# Tuning a minibinder against a Limnochorda pilosa transporter

How does a small helical protein grip a surface that is both acidic and greasy? This site on a Limnochorda pilosa transporter mixes aspartates and glutamates with methionine, alanine and leucine, so a binder must accommodate charges while covering nonpolar patches.

Target: MGRAPDTGLSREVTRALQQDEGLAPYGLRADVVDGVARVQGLVESLAEQRHMEEVVRSVPGVKGYEGAVSISTDGTVDDADVEMEVAEELGKLPFGDDVTPQVSRGTVTLFGTVPDREAARQAEAAAARARGVTGVTSRLRADAEVLTPEETFHGQVRNDADSRNEPRPEPTRPRPGANPS

Starting binder: PTPLQERYIRLLGWYGRQLERFIAENGEEVREPLEEYFRERARYHLEERGEEPIRARALGAMDMMRYAYQNYQ

A model of the two together, with the target as the first chain:
Amino acid sequence: MGRAPDTGLSREVTRALQQDEGLAPYGLRADVVDGVARVQGLVESLAEQRHMEEVVRSVPGVKGYEGAVSISTDGTVDDADVEMEVAEELGKLPFGDDVTPQVSRGTVTLFGTVPDREAARQAEAAAARARGVTGVTSRLRADAEVLTPEETFHGQVRNDADSRNEPRPEPTRPRPGANPS
Amino acid sequence: PTPLQERYIRLLGWYGRQLERFIAENGEEVREPLEEYFRERARYHLEERGEEPIRARALGAMDMMRYAYQNYQ
Repeated sequence: MGRAPDTGLSREVTRALQQDEGLAPYGLRADVVDGVARVQGLVESLAEQRHMEEVVRSVPGVKGYEGAVSISTDGTVDDADVEMEVAEELGKLPFGDDVTPQVSRGTVTLFGTVPDREAARQAEAAAARARGVTGVTSRLRADAEVLTPEETFHGQVRNDADSRNEPRPEPTRPRPGANPS
Repeated sequence: PTPLQERYIRLLGWYGRQLERFIAENGEEVREPLEEYFRERARYHLEERGEEPIRARALGAMDMMRYAYQNYQ
């Protein structure tokens, strides 16, 4: 059973991407097979990639999305440089001093305690805007115990908060010699 | 200072505030090990990697906060 792209739906998804003000400069193109869209091209941030996914999923008939879009920077690929970009985005937030980023191969992990889950979402969005970030993982804790429908809507934060193995590091990590053991 | 040096100076200030908040949550006893680690990492970046001095300190502070969350949280 050979599957050719749905030419009509592929054209509609591509048009939506190319008419979006934030995505139009990237010249993104899509192919849709069995309702699953595959987009080819480059964007400059995780936030743009996520916005692209929202645009794709908004087109009637699209059932899913398979990522083929890469995130690129203008030659800034060092994890330390990416972490500094993240630190500056976090510094724009009123609680940004409470959030510590760590970057490995473009994936940012966020640590710290923030006022509530909305603050955690804002920190994740800020990290996603930084150049060179390709993924965000949250290890944030929310100070406020206010549970709202928004918190149940964003289960990703709750899953990160349930990981207890993060605060109990193993004594032997391959690091330069400052283990306080 | 150059615009890039000013960026690193602001980041050092930011990491200093990060350290103080971390200590407030985890106890004053973590300060000395973390500050010692910072000094060792900053020296490494400066002397063994050849980084510009203020960048070496920023990288050391970055390493310090990574170490803090891996070992005290």

All structures and binding changes here are computed from modelled interfaces, not measured. Each mutant is compared with the parent, the best design so far. Mutations are always in the binder, and residues numbered above 73 belong to the target.

## 1. E40Q/R41L

E40 and R41, in helix 2, make no steady target contact. Does predicted binding survive E40Q/R41L intact?

No, it weakens. Both new residues only graze R175, and the binder shifts, taking M62 off M84. That lost nonpolar contact may account for the decline.

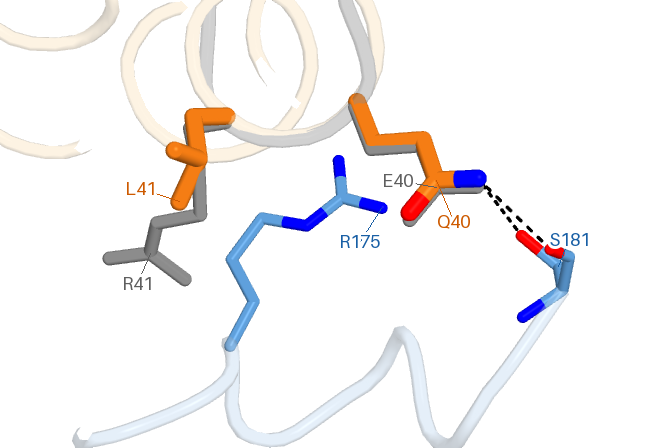
E40Q/R41L near R175 and S181, with old side chains gray, new ones orange and target residues blue. Here and below, any dashes link polar atoms that lie close in one sampled model; the description keeps to bonds found in a majority of the models.

## 2. P3R

P3, early in helix 1, has no lasting target contact. Is P3R predicted to enhance affinity, reduce it or be neutral?

Neutral. R3 finds no partner either, and R21 loses its salt bridge to D97 at no evident cost.

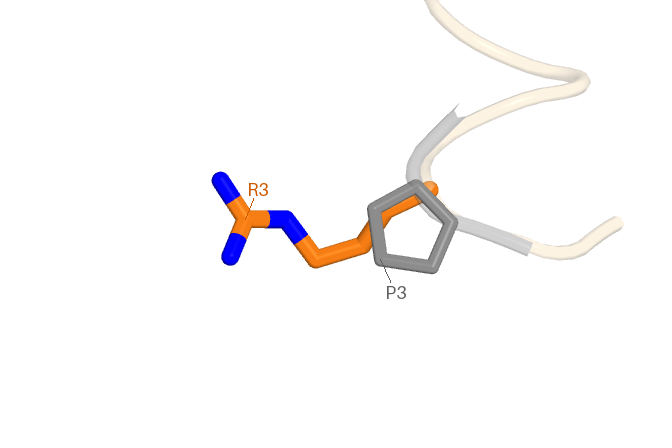
P3R, with no target residue close enough to draw.

## 3. Y72P

Y72, in the binder's terminal loop, brushes P169 and P180. True or false: Y72P is predicted to bind less tightly than the parent?

True. P72 skims E170 and T172 instead. The R21–D97 bridge disappears, but it also did in mutant 2, so the contacts leave this decline unexplained.

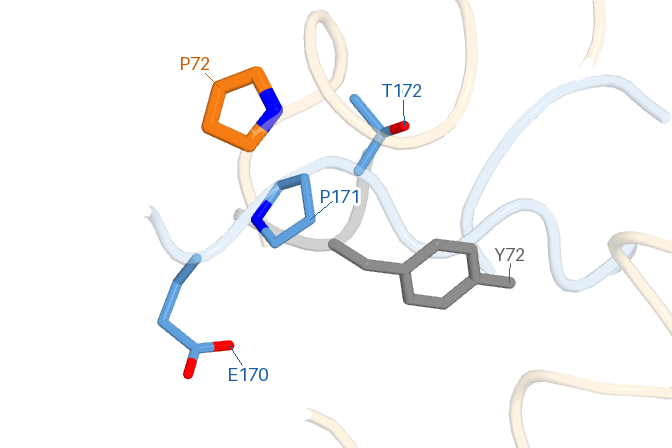
Y72P beside E170, P171 and T172.

## 4. Q18Y/R66S/Y67F

Q18, in helix 1, hydrogen-bonds to T100 and the backbone of G96, D97 and V99. In helix 3, R66 pairs with E83, lies against Q102 and bonds to the V103 backbone, while Y67 bonds to the A178 backbone. Does Q18Y/R66S/Y67F outperform the parent in predicted binding?

No, it underperforms badly. Y18 lies across D97, V99, T100 and P101 but keeps only the V99 bond. S66 hardly reaches E83 or Q102, F67 rests on P180, and W14 loses its hold on D97 and P101. Dismantling so many polar links probably causes the drop, though no mutation is isolated.

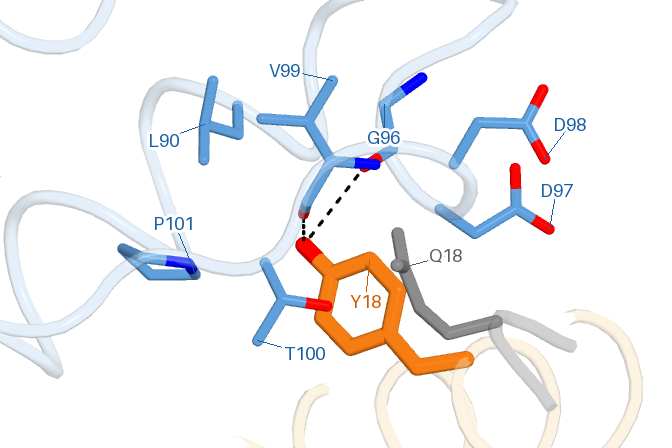
Q18Y among L90 and G96 through P101.

## 5. W14F/F38Y

W14, in helix 1, sits against A87, L90 and P101 and hydrogen-bonds to D97. F38, in helix 2, has no steady contact. Would W14F/F38Y be expected to mature affinity?

Yes, predicted affinity rises, and this mutant becomes the parent. F14 covers A87, L90 and G91 without the hydrogen bond, Y38 makes no steady contact, and the R21–D97 bridge goes. The smaller ring may fit this nonpolar patch better, but Y38 could contribute indirectly.

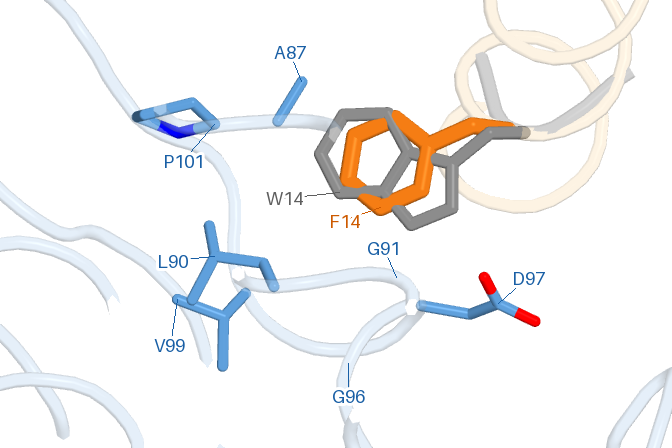
W14F near A87, L90, G91, D97 and P101.

## 6. I54D

I54, in helix 3, does not engage the target. Does modelled binding hold up after I54D?

Yes, and it improves, so I54D is carried forward. D54 has no steady partner either. The binder shifts and Y38 meets P174, suggesting an indirect effect that the contacts do not fully explain.

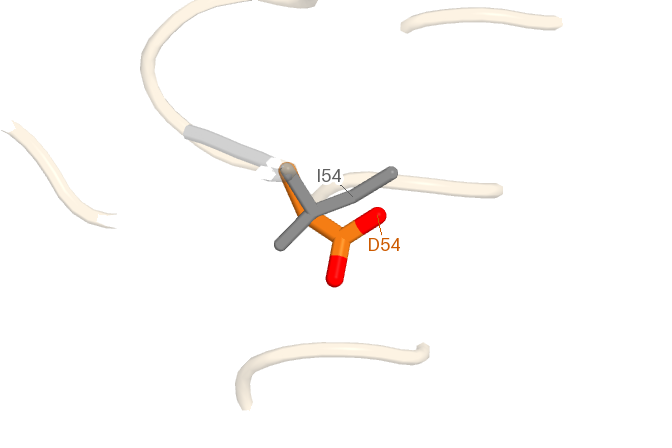
I54D, with no target residue within drawing range.

## 7. F14S/Y69T

F14 rests on A87 and L90, and Y69, in helix 3, on T100 and F111. Is F14S/Y69T affinity-enhancing, affinity-reducing or neutral in the prediction?

Strongly affinity-reducing. S14 hydrogen-bonds to D97, and T69 bonds to Q102 and touches F111, but Q18 loses its V99 bond and its packing against T100. The new hydrogen bonds apparently cannot replace the surface two rings covered.

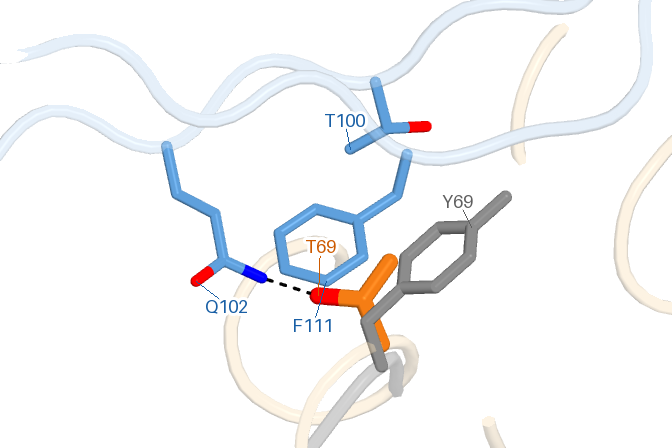
Y69T beside T100, Q102 and F111.

## 8. L12Y/A24E

In helix 1, L12 grazes R173 and A24 has no steady contact. True or false: L12Y/A24E lowers predicted affinity?

False; it is roughly equal. Neither new residue engages the target, and losing the R21–D98 and Y38–P174 packing appears tolerable.

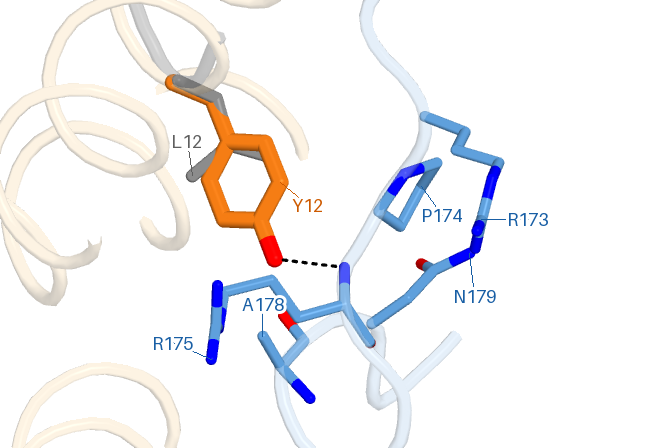
L12Y near R173, P174, R175, A178 and N179.

## 9. Y38W/R55N

Y38 leans on P174, and R55, in helix 3, forms a salt bridge with D81. Is Y38W/R55N computed to outperform the parent?

No, it falls far short. W38 leaves P174 and N55 merely brushes M84; new R10–E88 and F14–P101 contacts do not compensate. Since mutant 8 tolerates losing P174, the broken D81 bridge is the likelier cause, though the bulkier W38 may matter too.

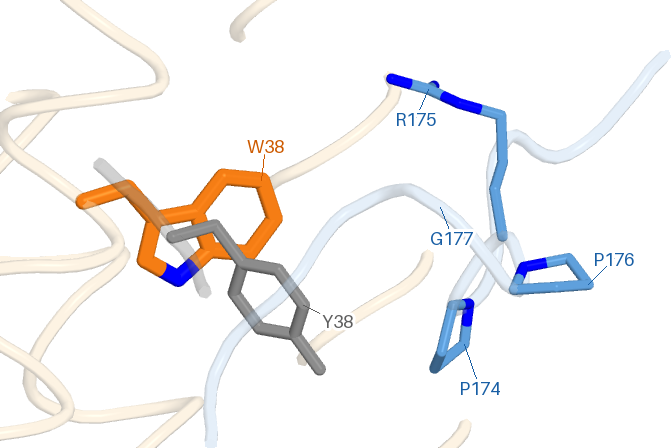
Y38W beside P174 through G177.

## 10. A24E

A24 has no steady partner on the target. Would A24E alone count as affinity-maturing in the model?

No, predicted affinity stays flat. E24 stays out of the interface, and Y38 again parts from P174 without apparent penalty.

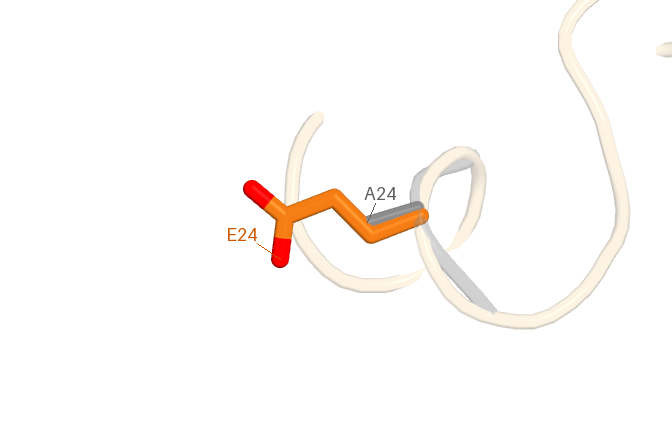
A24E, with no target residue near enough to show.

## 11. E20A/E25Q/R31Q

E20 and E25, in helix 1, lightly touch E170 and T113 respectively; R31, in helix 2, has no steady contact. Does predicted binding survive E20A/E25Q/R31Q?

Yes, essentially intact. Only Q25 still grazes the target, at T113, so these peripheral charges seem dispensable.

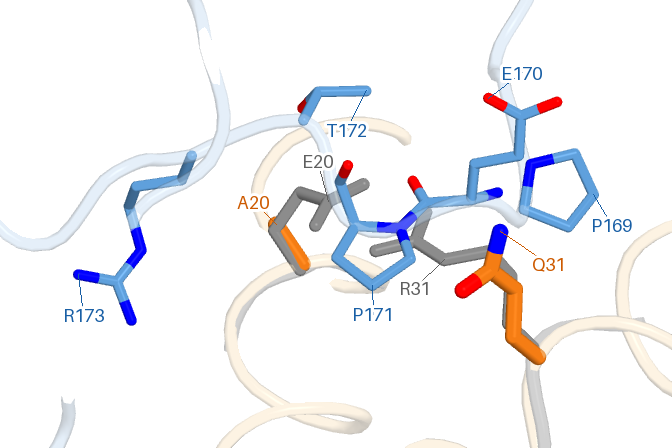
E20A/R31Q near P169 through R173.

## 12. I9V/L59D

I9, in helix 1, makes no steady contact, while L59, in helix 3, lies against M84. Does I9V/L59D enhance, reduce or preserve predicted affinity?

It reduces it sharply. The complex cannot be modelled with confidence, so the new contacts are unknown. A carboxylate facing methionine on an already acidic surface is a plausible cause, although I9V is not tested separately.

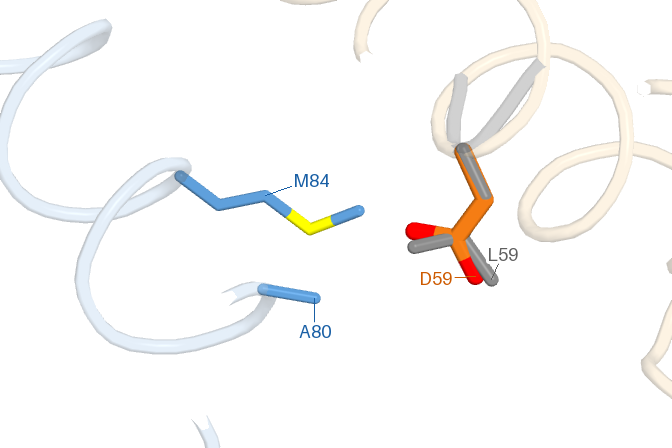
L59D overlaid on the parent's pose, beside A80 and M84.

## 13. F14V/R21L

F14 covers A87 and L90, and R21, in helix 1, forms a salt bridge with D98. True or false: F14V/R21L is expected to bind less tightly than the parent?

True, and by a wide margin. The binder adopts a different pose, with V14 just brushing D97 and L21 against D97 and D98. Valine is probably too small for the nonpolar patch, and leucine cannot pair with aspartate; either could be responsible.

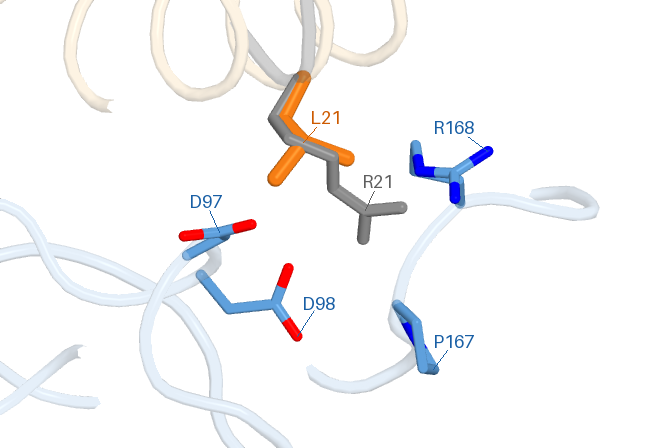
R21L near D97, D98, P167 and R168.

## 14. L34R

L34, in helix 2, grazes R175. Does L34R beat the parent in predicted binding?

No, it underperforms. R34 makes no steady contact, and Y38 leaves P174, as it does in neutral mutants. Repulsion from R175 or disturbed packing within the binder is possible, but the contacts do not settle it.

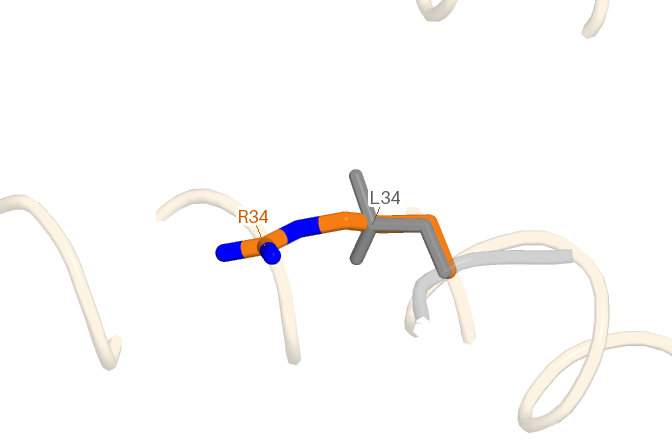
L34R, with no target residue close enough to appear.

## 15. I23V

I23, in helix 1, has no lasting target contact. Is I23V predicted to mature affinity?

No, it stays level. V23 also remains outside the interface, where one fewer carbon seems to matter little.

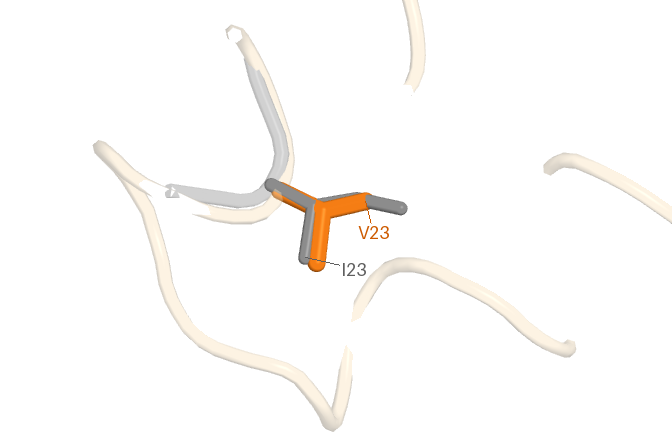
I23V, with no target residue in drawing range.

## 16. A58L/D63E/Y69L

In helix 3, A58 only just reaches M84, D63 has no steady contact, and Y69 rests on T100 and F111. Does computed binding withstand A58L/D63E/Y69L?

Yes, and it improves, making this the parent. L58 presses against M84, L69 covers T100, Q102 and F111, and E63 has no partner. The shifted binder gains R10–E88, L11–A87 and F14–P101 contacts while losing Y8–M84 and Y38–P174. Closer nonpolar packing probably helps, but the three mutations share the credit.

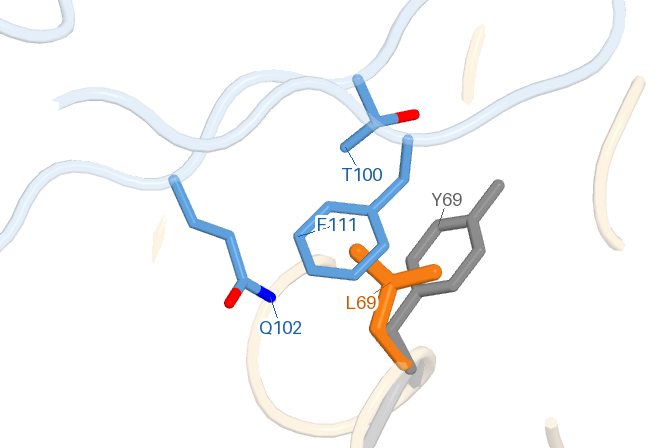
Y69L against T100, Q102 and F111.

## 17. I9L/A24E

Neither I9 nor A24 steadily contacts the target. Is I9L/A24E predicted to be enhancing, reducing or neutral for affinity?

Neutral. L9 and E24 likewise stay clear of the target, which probably explains the tolerance.

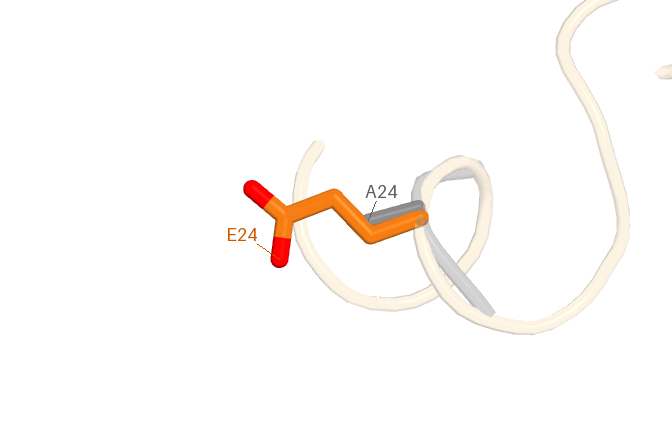
A24E, with no target residue close enough to draw.

## 18. R43L

R43, in helix 2, has no steady partner on the target. True or false: R43L weakens predicted binding?

False; it is about equal. L43 makes no steady contact either, and the lost charge seems unimportant.

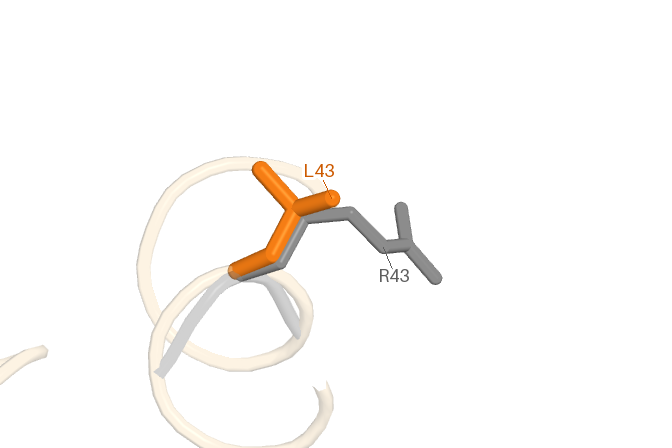
R43L, with no target residue near enough to show.

## What the predictions favor

The best design is mutant 16, carrying W14F/F38Y/I54D/A58L/D63E/Y69L. Its interface is modelled with confidence, and its predicted binding far exceeds that of the starting binder.

Final binder: PTPLQERYIRLLGFYGRQLERFIAENGEEVREPLEEYYRERARYHLEERGEEPDRARLLGAMEMMRYALQNYQ

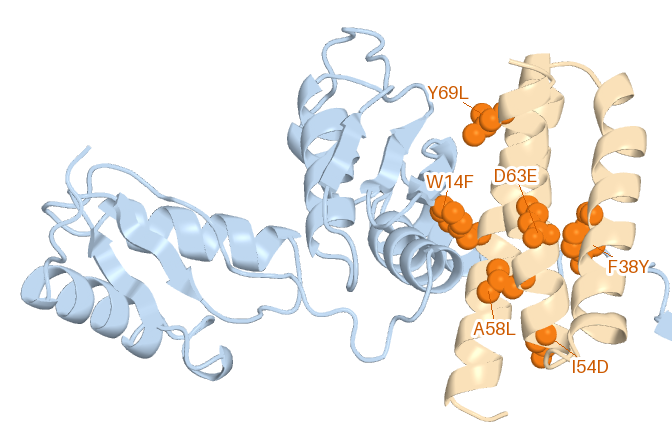
The final complex, with the target pale blue, the binder pale orange and mutated side chains as orange spheres.

Binder helices 1 and 3 carry the interface, and the predictions favor substantial nonpolar side chains on them: F14 over A87, L90, G91 and P101; L11, L58, L59 and M62 around M84; and L69 against T100, Q102 and F111.

They also favor arginines facing the acids: R7 with E85 and E88, R10 with E88, R17 with D97, R21 with D98, R55 with D81 and R66 with E83. Q18 supplies an amide that hydrogen-bonds to T100 and the neighboring backbone. Aspartate at 54 is preferred to isoleucine despite making no steady contact.

The modelled losses argue against small residues at 14, an acid at 59, and removing the polar partners at 18, 21, 55 or 66, though each was tested only alongside other mutations. Peripheral positions are often tolerant, but E40Q/R41L, Y72P and L34R, each predicted to weaken binding, are also best avoided.